Client: The target is a PsiF repeat-containing protein from Bradyrhizobium: MTLDEVVDTINKQKSCESAMKVFQDCQLTASGDVQLGAAVEKKCEADFMPGLNTAQQQAYKREMRVCDQKYRNKSGTMYLSFAAFCRAEVAQRYSQRALKAAGPKAR

The starting antibody Fv is: VH: QITLKESGPTLVKPTQTLTLTCTFSGFSLNTKAISVSWIRQPPGKALEWLASIFWEDEKVNNPSLKSRLTVTKDTSKNQVVLTMTNMDPVDTATYYCARRSFFPLQPEDVFVWGQGTLVTVSS VL: DIQMTQSPSSLSTSVGDRVTITCRASQGIPLDLAWYQQKPGKAPKLLIYAADILASGVASRFSGSGSGTDFTFTISSLQPEDVATYFCQQYDSISFTFGQGTKLEIK

Computed backbone of the complex, before any changes:
Amino acid sequence: MTLDEVVDTINKQKSCESAMKVFQDCQLTASGDVQLGAAVEKKCEADFMPGLNTAQQQAYKREMRVCDQKYRNKSGTMYLSFAAFCRAEVAQRYSQRALKAAGPKAR
Amino acid sequence: QITLKESGPTLVKPTQTLTLTCTFSGFSLNTKAISVSWIRQPPGKALEWLASIFWEDEKVNNPSLKSRLTVTKDTSKNQVVLTMTNMDPVDTATYYCARRSFFPLQPEDVFVWGQGTLVTVSS
Amino acid sequence: DIQMTQSPSSLSTSVGDRVTITCRASQGIPLDLAWYQQKPGKAPKLLIYAADILASGVASRFSGSGSGTDFTFTISSLQPEDVATYFCQQYDSISFTFGQGTKLEIK
Repeated sequence: MTLDEVVDTINKQKSCESAMKVFQDCQLTASGDVQLGAAVEKKCEADFMPGLNTAQQQAYKREMRVCDQKYRNKSGTMYLSFAAFCRAEVAQRYSQRALKAAGPKAR
Repeated sequence: QITLKESGPTLVKPTQTLTLTCTFSGFSLNTKAISVSWIRQPPGKALEWLASIFWEDEKVNNPSLKSRLTVTKDTSKNQVVLTMTNMDPVDTATYYCARRSFFPLQPEDVFVWGQGTLVTVSS
Repeated sequence: DIQMTQSPSSLSTSVGDRVTITCRASQGIPLDLAWYQQKPGKAPKLLIYAADILASGVASRFSGSGSGTDFTFTISSLQPEDVATYFCQQYDSISFTFGQGTKLEIK
């Protein structure tokens, strides 16, 4: 199972949650986690980004920057994975909120 | 289903070394984004994080206790072991192990706790 | 290390009342805050994570809000089974810290 194959699998997922599951189950290197995380972020963003106003988009970007900065002074490959996981979790949280807010079926 | 269980002595004398084992199922510590942590709670007091061990060989100890703590893992047995030296009556507490996921798929998977084991330190 | 200051330390109120508990972090944590319920002799039960996301199976009367340093936990209408100690946990980094707890009782 290659990085490109896993990225393609993530891109084919129908939901943010199933994309997160593919990412979580993958046993790739820390540098692979950066690319897989980015693919999951894009998948999850489809659920909410069109519905955010400018202030909300800026808040989302601030949360993403916090993830990048949280580990900026740390060395070691594990911290690249932590930053990728942090970003994916932010995107997941925004997706979950958007899906819950969409109406009675969101539940 | 993810479960964790703490085991070890329930009574320890002052100055002795405590060894607790966390045995878990439903996950492997080889899986990325997973850590197992030791947390304690003295009777009637706040929870206190002791140490964490990660899927890589990295370990992090609470700075206030770091010289007293050793955490090791045996991934083939699904076990994490805490060793805490020079026990004192103030270390009497319920000791928990807990699994943290750094990107949970379900809300309840963020932290999964063991039942805890009370360790009493007295003469 | 990030200290969590929780208020109040104890609270006694009536069934049906609104309950509010706060936690303040000594430095910014974006949304990496959880709320737990703990009954005597039991492990903590997760109620809320990511500041405002309700855990599966948790009653809708429980809610959380806040970001950064100031976080609030609310029970909209206190029920008899809610008698417990409640506490917050930050998990913004690889370590955790916990609030000292709020013991909630019914008059």

Where do they meet?

Consultant: On a mostly helical surface. The target's F23, M78, Y79, F82 and F85 offer hydrophobic packing, with Q24, D33, K70, E89 and R93 among the polar residues nearby and a loop running from C26 to T29. Numbering is sequential along each chain; antibody residues carry VH or VL, and the rest are the target's. However plausible they look, these structures and binding effects are computed predictions, not measurements.

Client: What happens with VH F54->V + VL D52->F?

Consultant: VH F54 rests against M78 and F82, while VL D52 forms a salt bridge with R97. The design scores below the start, and no reliable binding arrangement emerges. Shrinking the aromatic contact or removing the charge pair could each be responsible.

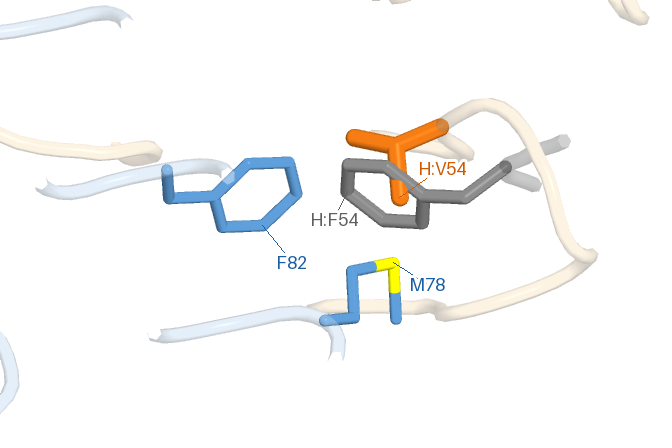
VH F54->V is shown near M78 and F82, with the old side chain gray, the new one orange and target residues blue. Throughout, dashed lines are the polar contacts of just the one model drawn; only those that persist from model to model count as bonds in the text.

Client: And VH A33->L + VH P104->F?

Consultant: VH A33 sits against F85, and VH P104 only grazes E89 and Q92. Predicted binding is reduced, with the antibody's placement uncertain. Both changes add bulk, so crowding is plausible, but this pair cannot say where.

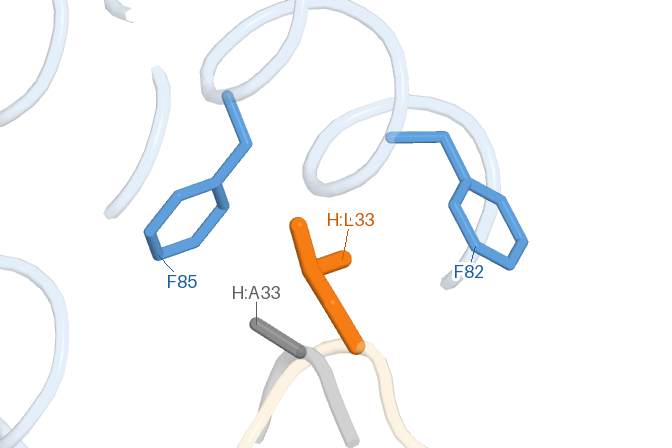
VH A33->L is shown with the target's F82 and F85.

Client: What about VL P30->Y?

Consultant: This CDR-L1 proline contacts V66. The design scores above the start and becomes the running best. Tyrosine keeps the same partner, while some packing elsewhere disappears, including that of VL L31 on R93. The larger ring may cover V66 better, though the contacts alone do not explain the gain.

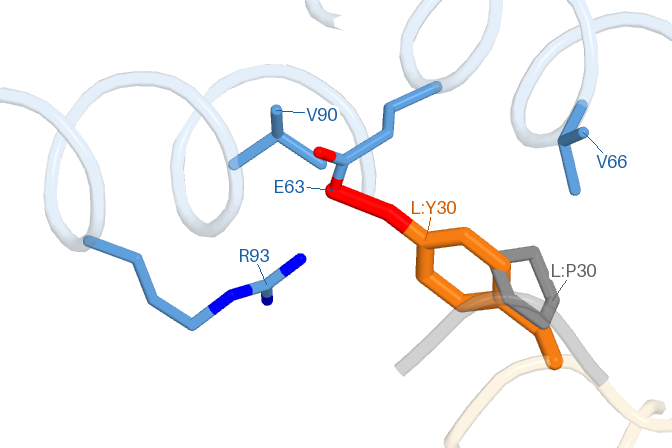
VL P30->Y appears beside the target's E63, V66, V90 and R93.

Client: How does VH K32->N + VL I94->L compare?

Consultant: VH K32, in CDR-H1, forms a salt bridge with D33, hydrogen-bonds to the backbone of F23 and C26, and lies against F85. VL I94 touches Y79 and F82. Here predicted binding is reduced. Leucine retains both aromatic partners, but asparagine merely brushes Q27, making the lost lysine the likelier cause.

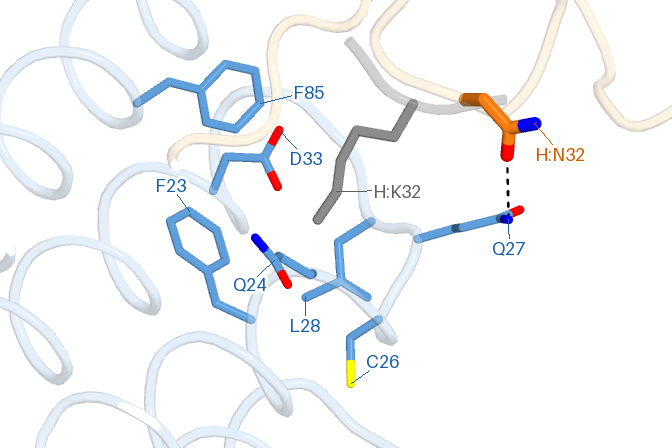
VH K32->N is drawn with target residues including F23, C26, Q27, D33 and F85.

Client: What does VH E58->K + VL D32->G do?

Consultant: VH E58 contacts M78 and hydrogen-bonds to Y79, and VL D32 pairs with K70. The result scores below the running best. The lysine still meets M78 but lacks the hydrogen bond, and glycine makes no lasting contact. Either lost polar interaction could matter, despite some added VL packing on K70 and R93.

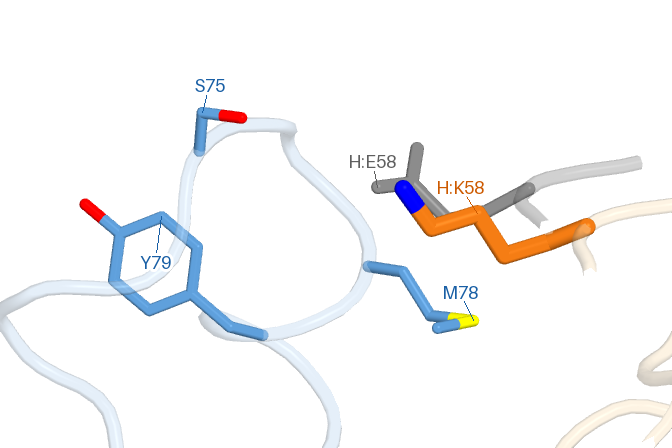
VH E58->K is shown near the target's S75, M78 and Y79.

Client: And VH K32->A by itself?

Consultant: That replaces the lysine linking D33, F85 and the target backbone. Predicted binding is reduced. Alanine manages only a glancing contact with Q27. Like asparagine, it is short and neutral, which suggests this spot needs both reach and a positive tip.

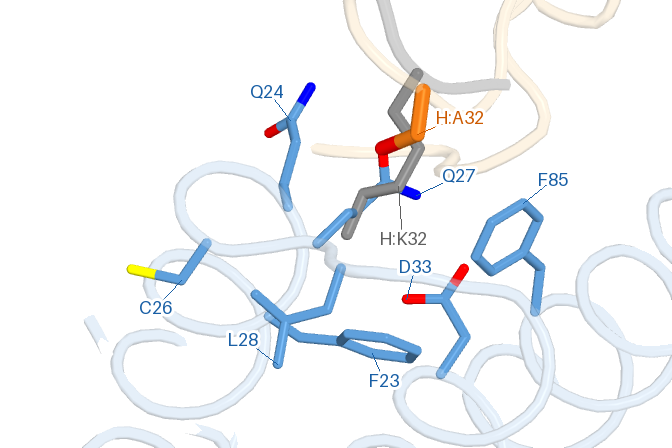
VH K32->A appears among the target's F23, C26, Q27, D33 and F85.

Client: What about VH E56->H + VL S93->R?

Consultant: Both positions are peripheral here: VH E56 skims A30, T77 and M78, and VL S93 skims K70, Y71 and K74. This design scores below the running best. Histidine gains packing on M78, but arginine puts a positive charge near K74. Repulsion may outweigh the added contact, although neither change is isolated.

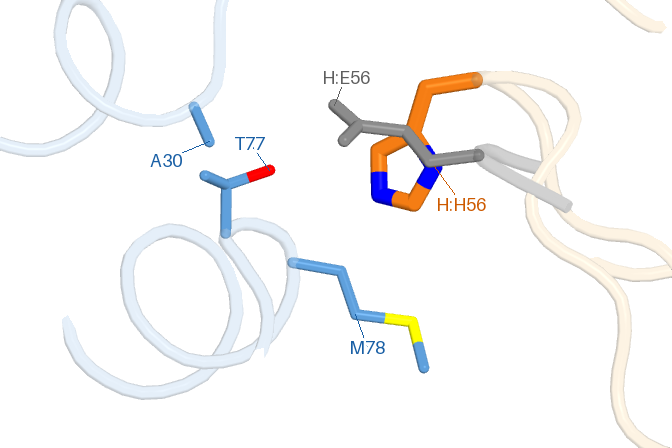
VH E56->H is drawn beside the target's A30, T77 and M78.

Client: How does VH F103->H fare?

Consultant: This CDR-H3 phenylalanine nestles among M20, F23, Q24 and F85. Predicted binding is sharply reduced, and the complex has no dependable pose. Histidine keeps a ring but is much more polar, probably a poor match for these largely hydrophobic surroundings.

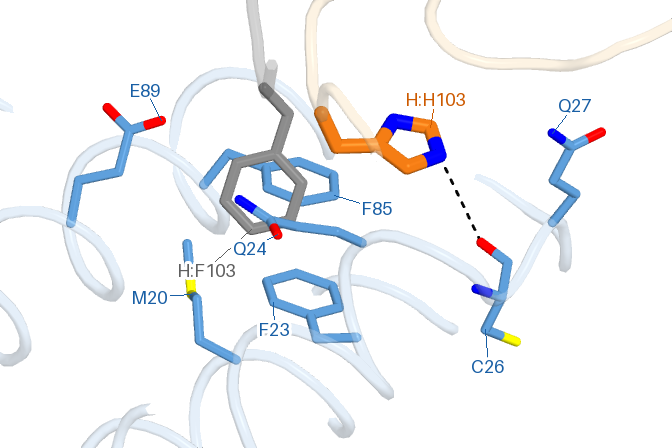
VH F103->H is shown with target residues including M20, F23, Q24 and F85.

Client: And VH F103->L + VL D92->Y?

Consultant: VH F103 fills that same patch, while VL D92, in CDR-L3, forms a salt bridge with K70. Predicted binding is improved, and both changes join the running best. Leucine keeps the phenylalanine's partners and adds a hydrogen bond from its backbone to Q24. Tyrosine lies along K70 and hydrogen-bonds to that residue's backbone, while VH K32 also engages Q24. Neither change can claim the gain alone, but VH position 103 seems to need hydrophobicity more than a ring.

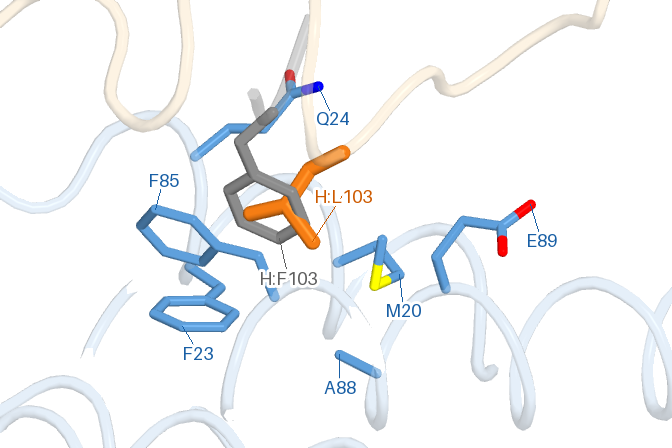
VH F103->L appears with target residues including M20, F23, Q24, F85 and E89.

Client: What does VH A33->L do alone on this background?

Consultant: The alanine's methyl group still faces F85. The design scores far below the running best and yields no trustworthy pose. There is probably too little room for leucine, which may also have hurt the earlier pair containing this change.

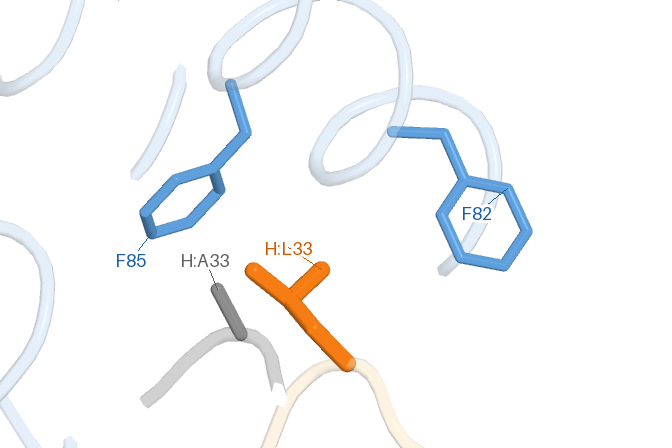
VH A33->L is drawn next to the target's F82 and F85.

Client: What about VL Y30->R?

Consultant: The tyrosine now leans on both V66 and K70. With arginine, predicted binding is reduced. Contact with V66 survives, but the new charge sits near K70 and R93, and VL Y92 loses its hydrogen bond to K70. This basic neighborhood likely disfavors another positive group.

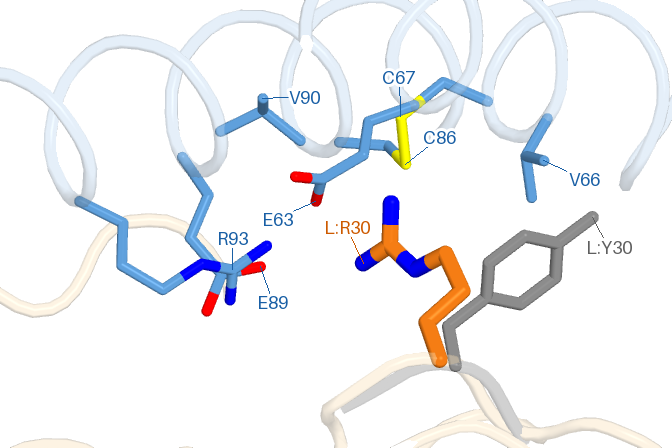
VL Y30->R is shown near the target's E63, V66, E89 and R93, with the old binder laid onto the new pose.

Client: How about VH P104->Y?

Consultant: This CDR-H3 proline has a backbone hydrogen bond to Q92. The design scores above the running best and takes its place. Tyrosine rests against E89 and hydrogen-bonds to it through the antibody backbone. VH L103 gains contact with E89 while leaving M20, and VH W55 gains a hydrogen bond to S81. Proline lacks a backbone NH, so supplying that donor may matter as much as adding the ring.

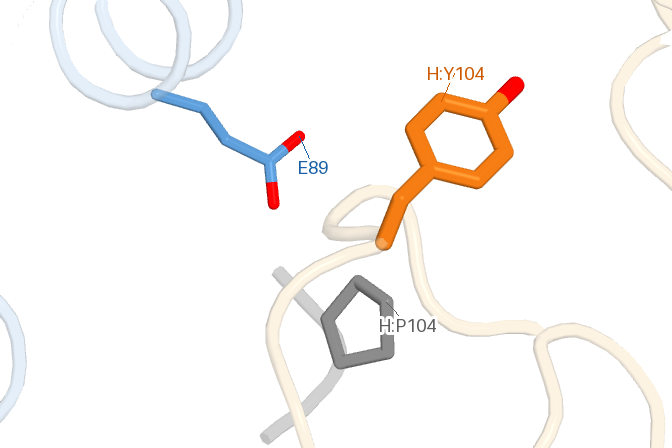
VH P104->Y is shown beside the target's E89, with the old binder overlaid on the new pose.

Client: And VH E56->M + VH F102->A?

Consultant: VH E56 now touches A30 and hydrogen-bonds to its backbone, while VH F102 meets F82. Predicted binding is greatly reduced. Methionine contacts M78, and alanine only grazes F85 and E89. The antibody shifts, giving VL Y30 new partners but breaking the hydrogen bonds to S81 and E89. Lost aromatic support is a plausible cause, though losing the glutamate may contribute.

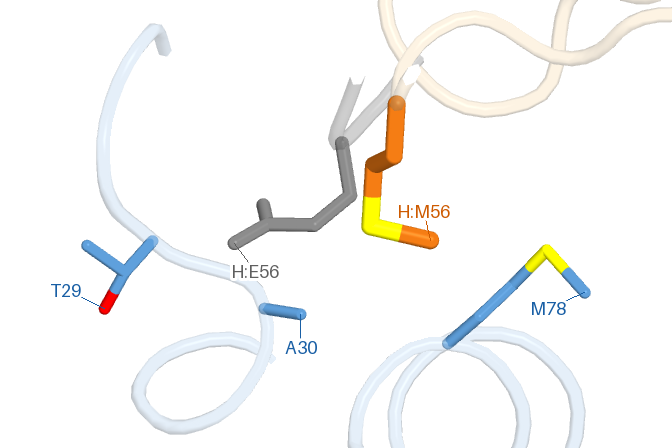
VH E56->M appears with the target's T29, A30 and M78.

Client: What happens with VL Y92->D?

Consultant: This restores the starting residue where tyrosine contacts K70 and bonds to its backbone. Predicted binding is essentially unchanged, and the running best keeps tyrosine. Aspartate scarcely reaches K70, while VL I94 picks up Y79. The tyrosine seems dispensable here, hinting that VH F103->L mattered more in their shared design, although the background has since changed.

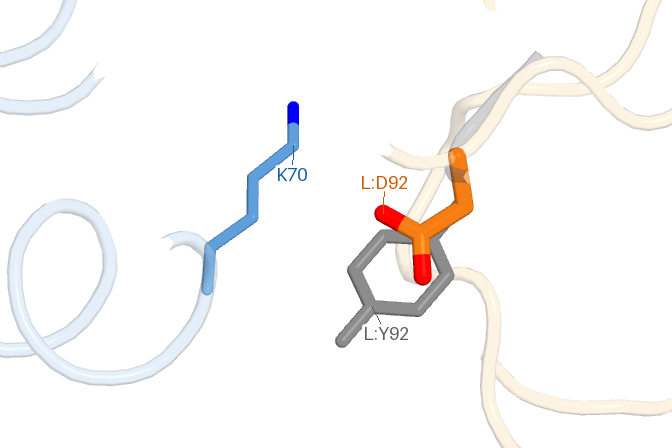
VL Y92->D is drawn beside the target's K70.

Client: And VL Y30->N?

Consultant: That removes the ring spanning V66 and K70. The design scores far below the running best. Asparagine makes only slight contact with E63, the antibody moves, and the VL Y92 hydrogen bond to K70 is lost. Taken with proline and arginine, this suggests a preference for a large, uncharged side chain with a broad nonpolar face.

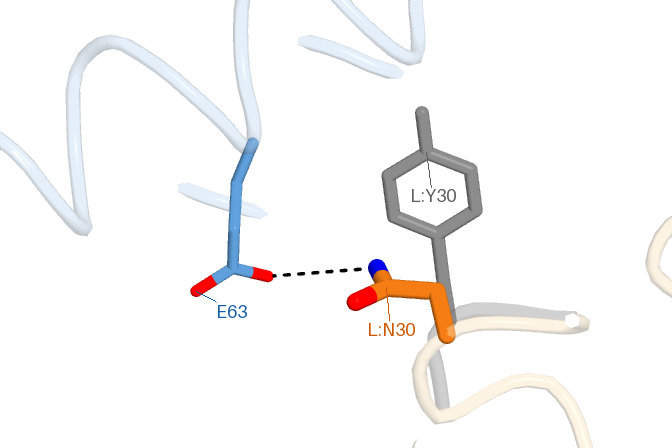
VL Y30->N is shown near the target's E63, with the old binder superimposed on the new pose.

Client: Which design is best overall?

Consultant: The one carrying VH F103->L + VH P104->Y + VL P30->Y + VL D92->Y. It scores far above the start, with a confidently predicted interface. Its sequence is: VH: QITLKESGPTLVKPTQTLTLTCTFSGFSLNTKAISVSWIRQPPGKALEWLASIFWEDEKVNNPSLKSRLTVTKDTSKNQVVLTMTNMDPVDTATYYCARRSFLYLQPEDVFVWGQGTLVTVSS VL: DIQMTQSPSSLSTSVGDRVTITCRASQGIYLDLAWYQQKPGKAPKLLIYAADILASGVASRFSGSGSGTDFTFTISSLQPEDVATYFCQQYYSISFTFGQGTKLEIK

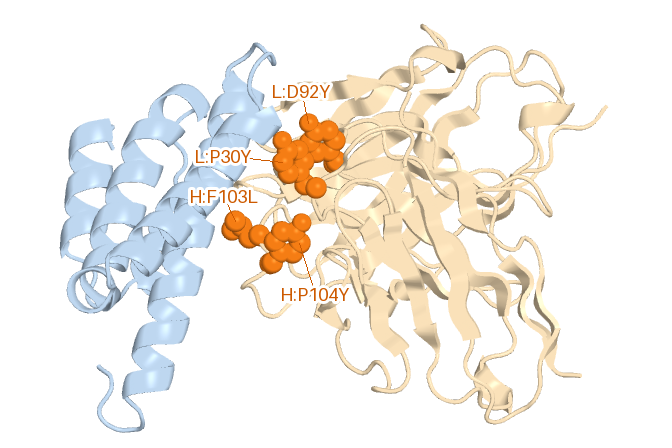
The whole final complex shows the target in pale blue and the binder in pale orange, with side chains that differ from the start as orange spheres.

Client: So what does this target want from a binder?

Consultant: The predictions favor hydrophobic cover over M78, F82 and F85, supplied by VH F54, VH W55 and VH F102, though their individual contributions are not isolated. Beside F85, they favor a small residue at VH position 33 and a nonpolar one, such as leucine, at VH position 103.

Around that core, they favor the long, positive VH K32 reaching D33 and the target loop, VH Y104 presenting its backbone to E89, and the broad ring of VL Y30 over V66 and K70. The acidic VH E58 and VL D32 look worth keeping, on joint evidence only, while VL position 92 accepts tyrosine or aspartate.

They disfavor shortening VH K32, enlarging VH A33, placing a polar ring at VH position 103, or putting a small residue at VL position 30. New positive charges near K70, R93 and possibly K74 also appear to cost predicted binding.